# A nanobody against a carrier domain-containing protein

The target, a carrier domain-containing protein: MTALDMIREDLRTLLHDKGAQTGEINADTPLLNGPYDIDSLDLATLVVTLEEKTGLTPFANGFVLFHTAGELAALFGG

The starting nanobody (VHH): QVQLVESGGGLVQAGGSLRLSCAASGRTFSIDVVGWFRQAPGKEREIVGAIGLSSGRTYYADSVRGRVTISRDYAQNTVYLQMNSLKPEDTAVYYCAAWEISYDPDSDTIGLQQYWGQGTQVTVSS

Predicted complex (target, then binder):
Amino acid sequence: MTALDMIREDLRTLLHDKGAQTGEINADTPLLNGPYDIDSLDLATLVVTLEEKTGLTPFANGFVLFHTAGELAALFGG
Amino acid sequence: QVQLVESGGGLVQAGGSLRLSCAASGRTFSIDVVGWFRQAPGKEREIVGAIGLSSGRTYYADSVRGRVTISRDYAQNTVYLQMNSLKPEDTAVYYCAAWEISYDPDSDTIGLQQYWGQGTQVTVSS
């Protein structure tokens, strides 16, 4: 299972559980200010879940920049 | 930079209650989310729950749902974890964590940084 697959599953679950619109999530899908109602709590929860599943901590040493689901996946090994 | 200090841990009997505090200092206006985590000996750290500071929306892990409440004190830069009906299985070091999450529309990028406290021990005896 790739990091992008993990992101797809977790985001669809988060969106479904809060009654928000779900749909296609690709590497190019923006995580904030994009097509889905993802807030800061959702994003923090996603990051923690990815850290637990992968054992990687890309945010431990300062600000890290990303935009899309694919860019976030790349931080966790793609 | 943000510093987080947990307090309120200790020894409590099963069935009891305990309130943990996460006090934030430094550039606290930039914090968007605070979460509570725990790690029992020999186990991986797990999320207990989290709160979005702007929205007040909360998340709770299934293992604690219905027994814990996360709340915030707007004036004190403090987030609380209220734990009720405690069980020996709740014995762990409890950590708070905070996230700065920014969005820059000019560069269309998200910036994320996390901060962690040092932890506070909770021991639940039977």
């Amino acid at each position: 299972m790739t990091a992008l697959d993990m992101i797809r599953e977790d985001l669809r679950t988060l969106l479904h559980d809060k009654g928000a619109q779900t749909g296609e999530i690709n590497a190019d899908t923006p995580l904030l200010n994009g097509p889905y109602d993802i807030d800061s709590l959702d994003l923090a929860t996603l990051v923690v879940t990815l850290e637990e599943k992968t054992g990687l901590t890309p945010f431990a040493n300062g600000f890290v920049l990303f935009h899309t689901a694919g860019e976030l996946a790349a931080l966790f090994g793609g | 930079q943000v510093q987080l200090v947990e307090s309120g841990g200790g020894l409590v009997q099963a069935g009891g209650s305990l309130r943990l505090s996460c006090a934030a200092s430094g550039r606290t206006f930039s914090i968007d989310v605070v979460g509570w985590f725990r790690q029992a000996p020999g186990k991986e750290r797990e999320i207990v729950g989290a709160i979005g500071l702007s929205s007040g929306r909360t998340y709770y892990a299934d293992s604690v749902r219905g027994r814990v409440t996360i709340s915030r004190d707007y004036a004190q830069n403090t987030v609380y974890l209220q734990m009720n009906s405690l069980k020996p299985e709740d014995t762990a070091v409890y950590y708070c964590a905070a996230w700065e999450i920014s969005y820059d529309p000019d560069s269309d990028t998200i910036g994320l940084q996390q901060y962690w406290g040092q932890g506070t021990q909770v021991t639940v005896s039977s």

The site includes a helical face of the target (S40 to V48), the neighbouring D39, a short strand (V64 to F66), and loops bearing L32, F59, F63 and H67. Numbering is sequential along each chain, and every substitution is in the binder. All structures and outcomes here are computed, and none is measured.

## CDR2 and the strand-facing part of CDR3

The first design combines R57I and E100V. In CDR2, R57 forms salt bridges with target D39 and D42 and rests against L41, close to the like-charged K18. In CDR3, E100 lies against target F63. The pair is expected to reduce affinity. V100 keeps its contact, but I57 only grazes L41, so the lost salt bridges are the likelier cause.

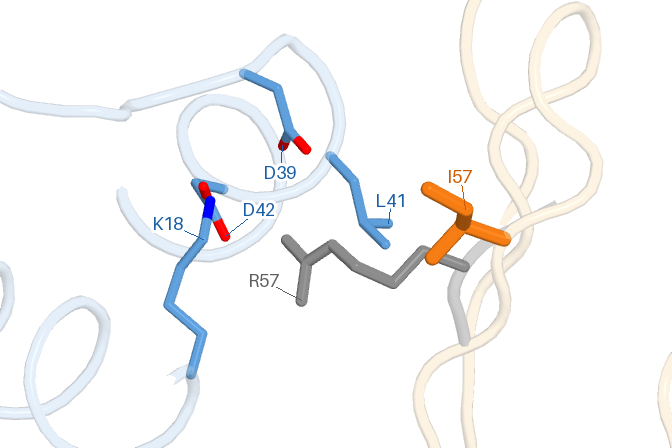
R57I beside target K18, D39, L41 and D42, with the old side chain gray, the new one orange and target residues blue. Each close-up shows one of several predicted models, with close polar atoms joined by dashes; only those that persist from model to model count as bonds in the text.

Next come G111I and L112F. G111 skims target F63, V64 and L65, while L112 contacts F59 and F66 and makes a backbone hydrogen bond with V64. Predicted binding is about the same, so neither is kept. I111 meets target F63 and L65, and F112 additionally reaches L43, A44 and V47. Binder I101 loses target L43, which may offset the gain.

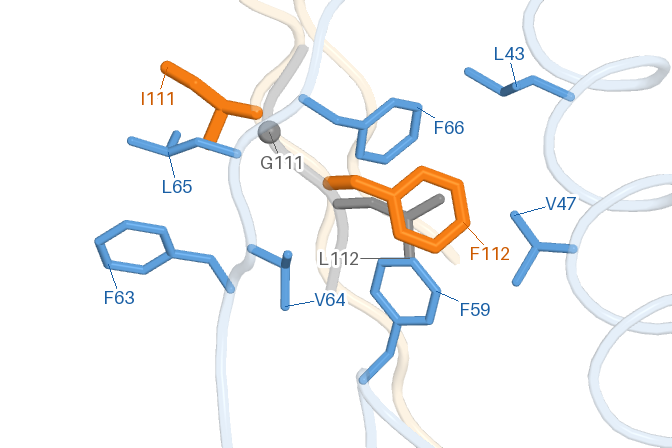
L112F and G111I among target L43, V47, F59 and F63 to F66.

I110F changes a residue nestled among target L31, L32, L43 and F66, with its backbone hydrogen-bonded to F66. This is a poorer predicted binder. The ring keeps the other contacts but loses L43, suggesting that isoleucine's branched shape fits better.

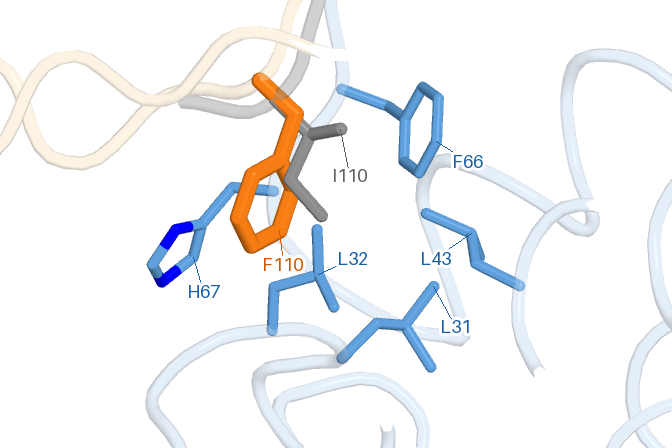
I110F with target L31, L32, L43, F66 and H67.

D108N and G111V replace an aspartate lying against target H67 and the glycine skimming the strand. The calculation has no real preference, and both are dropped. N108 adds a backbone-mediated hydrogen bond to target H67 and V111 covers F63 and L65, while binder Q113 loses target G62. More contact need not mean better predicted binding.

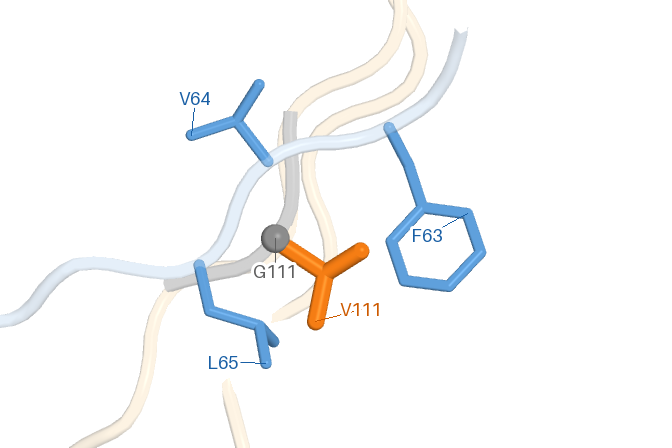
G111V beside target F63, V64 and L65.

D108S revisits the residue beside target H67, together with Q113L, where glutamine lies over target G62 and F63. These are predicted to be tolerated, without gain, and are not retained. S108 also forms the hydrogen bond to H67, and L113 keeps glutamine's neighbours, so this contact may not need a polar side chain.

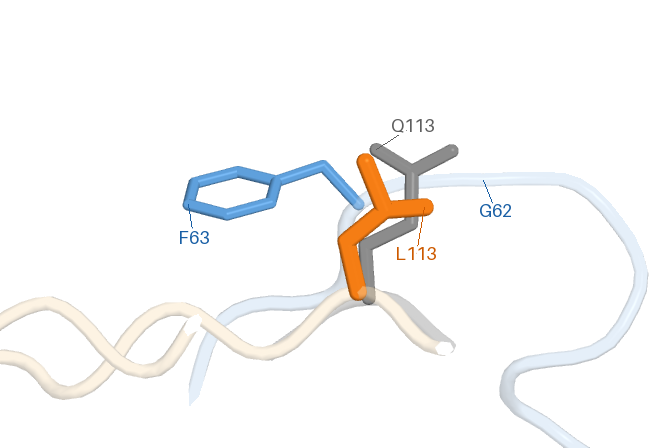
Q113L beside target G62 and F63.

## The helical face and the strand edge

V33Y alters a CDR1 valine touching target S40, L41 and A44, while R57H replaces the arginine bridging D39 and D42. The combination is predicted to be damaging. Y33 hydrogen-bonds to the target L41 backbone but gives up A44, and the shorter, mostly neutral H57 forms neither salt bridge. Either substitution could be responsible.

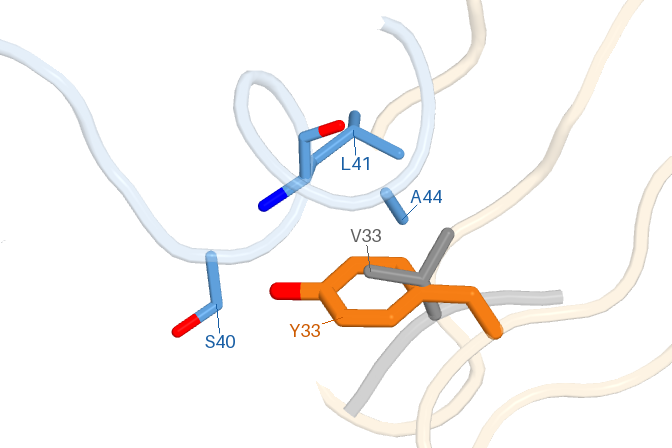
V33Y with target S40, L41 and A44.

Y59N changes a CDR2 tyrosine that brushes target L41, and L112I changes the leucine against target F59 and F66. Expected affinity hardly moves, and the starting design stays. N59 lightly touches target L41 and T45, while I112 preserves leucine's contacts and backbone bond, as a similarly sized hydrophobic residue might.

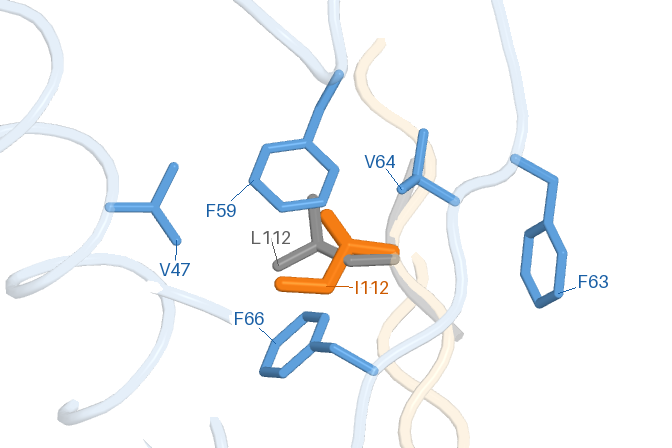
L112I among target V47, F59, F63, V64 and F66.

G111V returns with L112V, at the neighbouring positions along target F63 to F66. This design is disfavored by the calculation. V112 retains leucine's partners and V111 meets target F63 and L65, but binder Y103 loses target L32. Since G111V appeared in a neutral design, the smaller side chain at 112 is the suspect, though it is never tested alone.

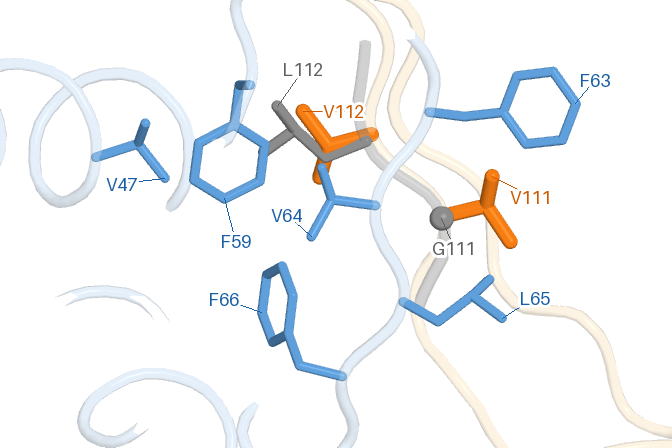
L112V and G111V with target V47, F59 and F63 to F66.

R57S, on its own, replaces the arginine paired with target D39 and D42. It is predicted to diminish binding. Serine reaches neither carboxylate and scarcely meets target L41, and binder I101 loses target L43. This isolates position 57 and supports a role for its salt bridges.

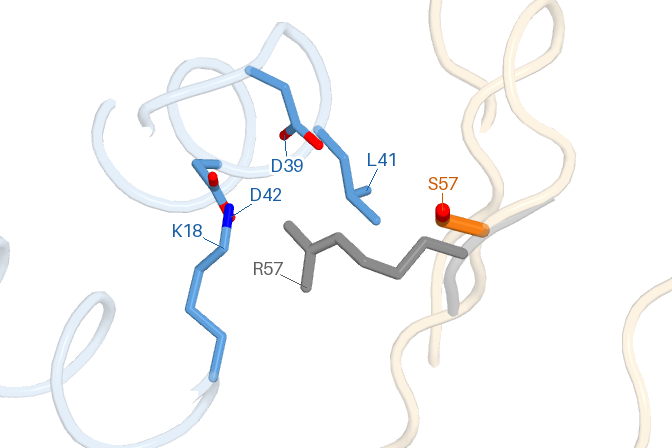
R57S with target K18, D39, L41 and D42.

## CDR3 around F59 and H67, and the acidic patch

D108G and Q114T replace the aspartate against target H67 and a glutamine that hydrogen-bonds to target E51 and touches F59. Together they are expected to enhance affinity, making this the best design so far. G108 only skims target F66 and H67, while T114 trades glutamine's contacts for a backbone-to-backbone hydrogen bond with F59. That bond may extend the pairing along the strand, and glycine may ease the loop's turn, but their contributions cannot be separated.

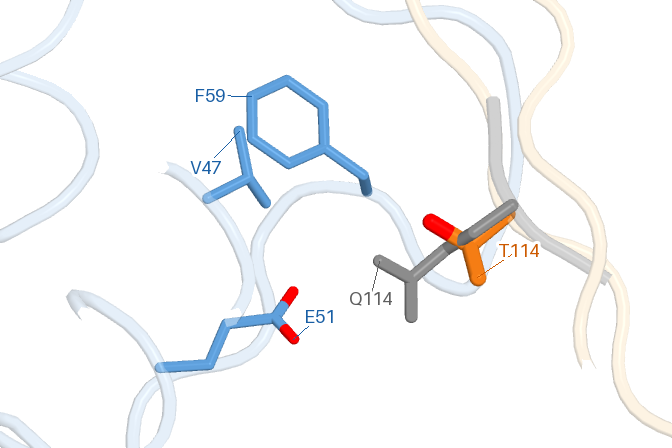
Q114T with target V47, E51 and F59.

On that background, S107E changes a serine glancing off target H67, and I110V shortens the isoleucine contacting target L32, L43 and F66. The result is a poorer predicted binder. E107 remains peripheral, whereas V110 loses L43, just as phenylalanine did. The shared loss suggests that reaching L43 matters, although the added charge could contribute.

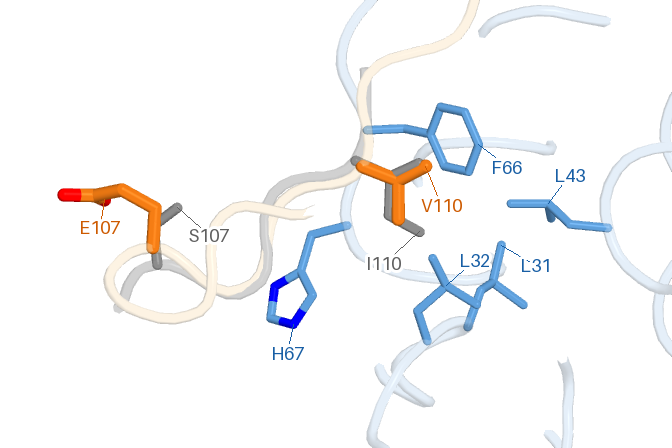
I110V and S107E with target L31, L32, L43, F66 and H67.

R57K puts another positive residue where arginine engages target D39, D42 and L41. The calculation disfavors it. Lysine keeps the D39 salt bridge and remains near target K18, but loses D42 and L41. Charge alone seems insufficient: arginine's broad guanidinium group can probably span both carboxylates.

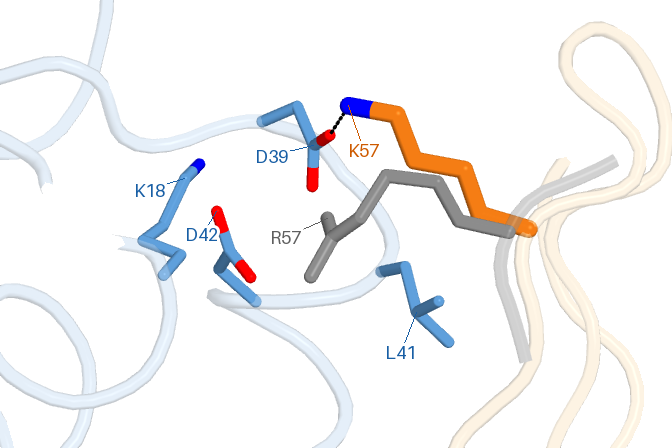
R57K with target K18, D39, L41 and D42.

## The base of CDR3 and the interface rim

W99Y and E100D change a tryptophan against target A44 and V48 and the glutamate on target F63. The pair is predicted to be advantageous and joins the best design so far. Both smaller residues keep the same partners, so the contacts do not explain the gain.

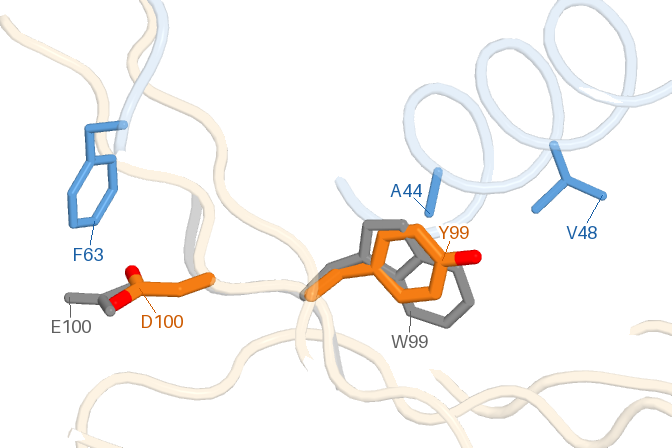
W99Y and E100D with target A44, V48 and F63.

A50G removes a CDR2 methyl group near target L41, and G108F replaces the glycine skimming target F66 and H67. This design is expected to reduce affinity. G50 still grazes L41 and F108 settles against H67, but binder Y103 loses a hydrogen bond to target N33. A bulky residue at 108 may disturb the loop, though A50G could share the blame.

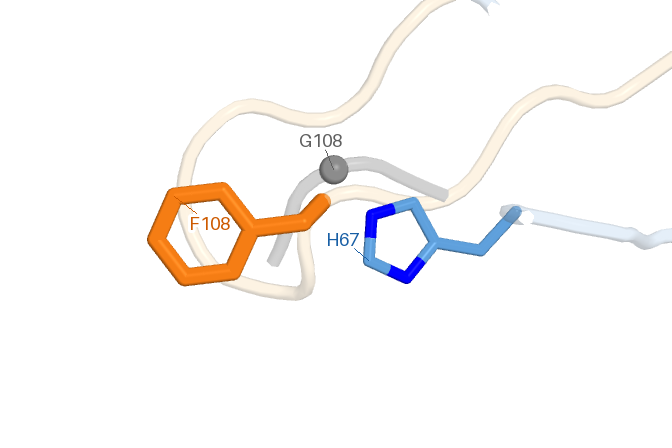
G108F beside target H67.

S55K changes a CDR2 serine just within reach of target D39, and D100M replaces the aspartate on target F63. The substitutions are predicted to diminish binding. K55 finds no lasting partner despite the nearby acid, and M100 keeps F63. Binder I101 and I110 even gain hydrophobic contacts, leaving the decline without a clear structural cause.

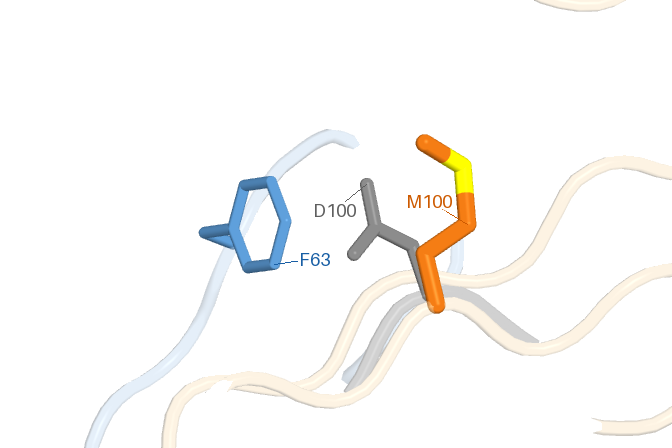
D100M beside target F63.

D32A replaces a CDR1 aspartate that lightly touches target S40. It is predicted to boost binding and is kept. Alanine's contact is just as light; elsewhere, binder Q113 gains a hydrogen bond to the target F63 backbone, while binder Y99 loses target V48 and binder I47 its bond to target E52. Removing a negative charge near the target's acidic D39 and D42 is a plausible explanation.

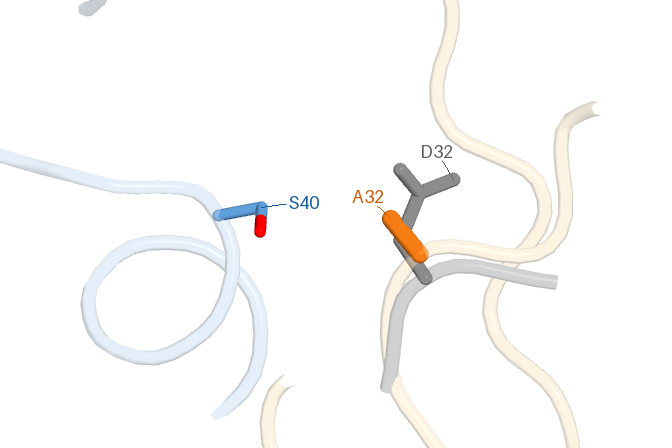
D32A beside target S40.

## What this target wants from a binder

The best design overall carries D32A, W99Y, E100D, D108G and Q114T. It is a far better predicted binder than the start, with a confidently modelled interface.

Its sequence: QVQLVESGGGLVQAGGSLRLSCAASGRTFSIAVVGWFRQAPGKEREIVGAIGLSSGRTYYADSVRGRVTISRDYAQNTVYLQMNSLKPEDTAVYYCAAYDISYDPDSGTIGLQTYWGQGTQVTVSS

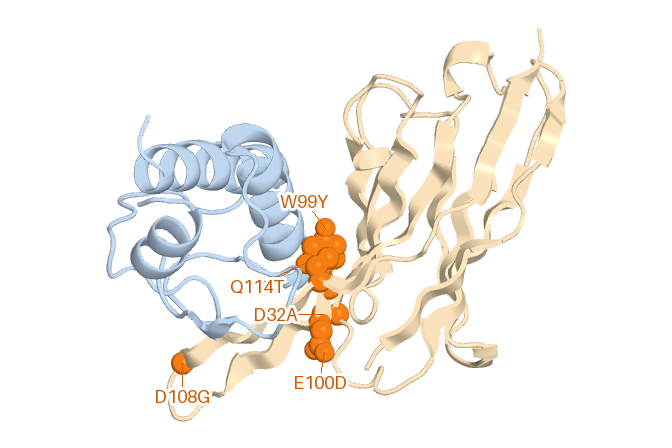
The final complex, with the target pale blue, the binder pale orange and side chains that differ from the start as orange spheres.

The predictions favor arginine at binder position 57, bridging target D39 and D42, and isoleucine at 110, reaching target L32, L43 and F66. Position 112 suits a hydrophobic side chain at least as large as leucine, against target F59 and F66. The backbones of binder 110, 112 and 114 pair with target F66, V64 and F59, while binder V33 and Y99 cover the helical face.

Around this core, the calculation favors alanine over aspartate at 32, G108 together with T114, and Y99 together with D100. It argues against replacing R57, even with lysine, or resizing I110. Designs with valine at 112, phenylalanine at 108, tyrosine at 33 or a hydrophobic residue at 100 are also disfavored, though each carries another substitution. Added hydrophobic contact at 111 brings no predicted gain in the combinations tried.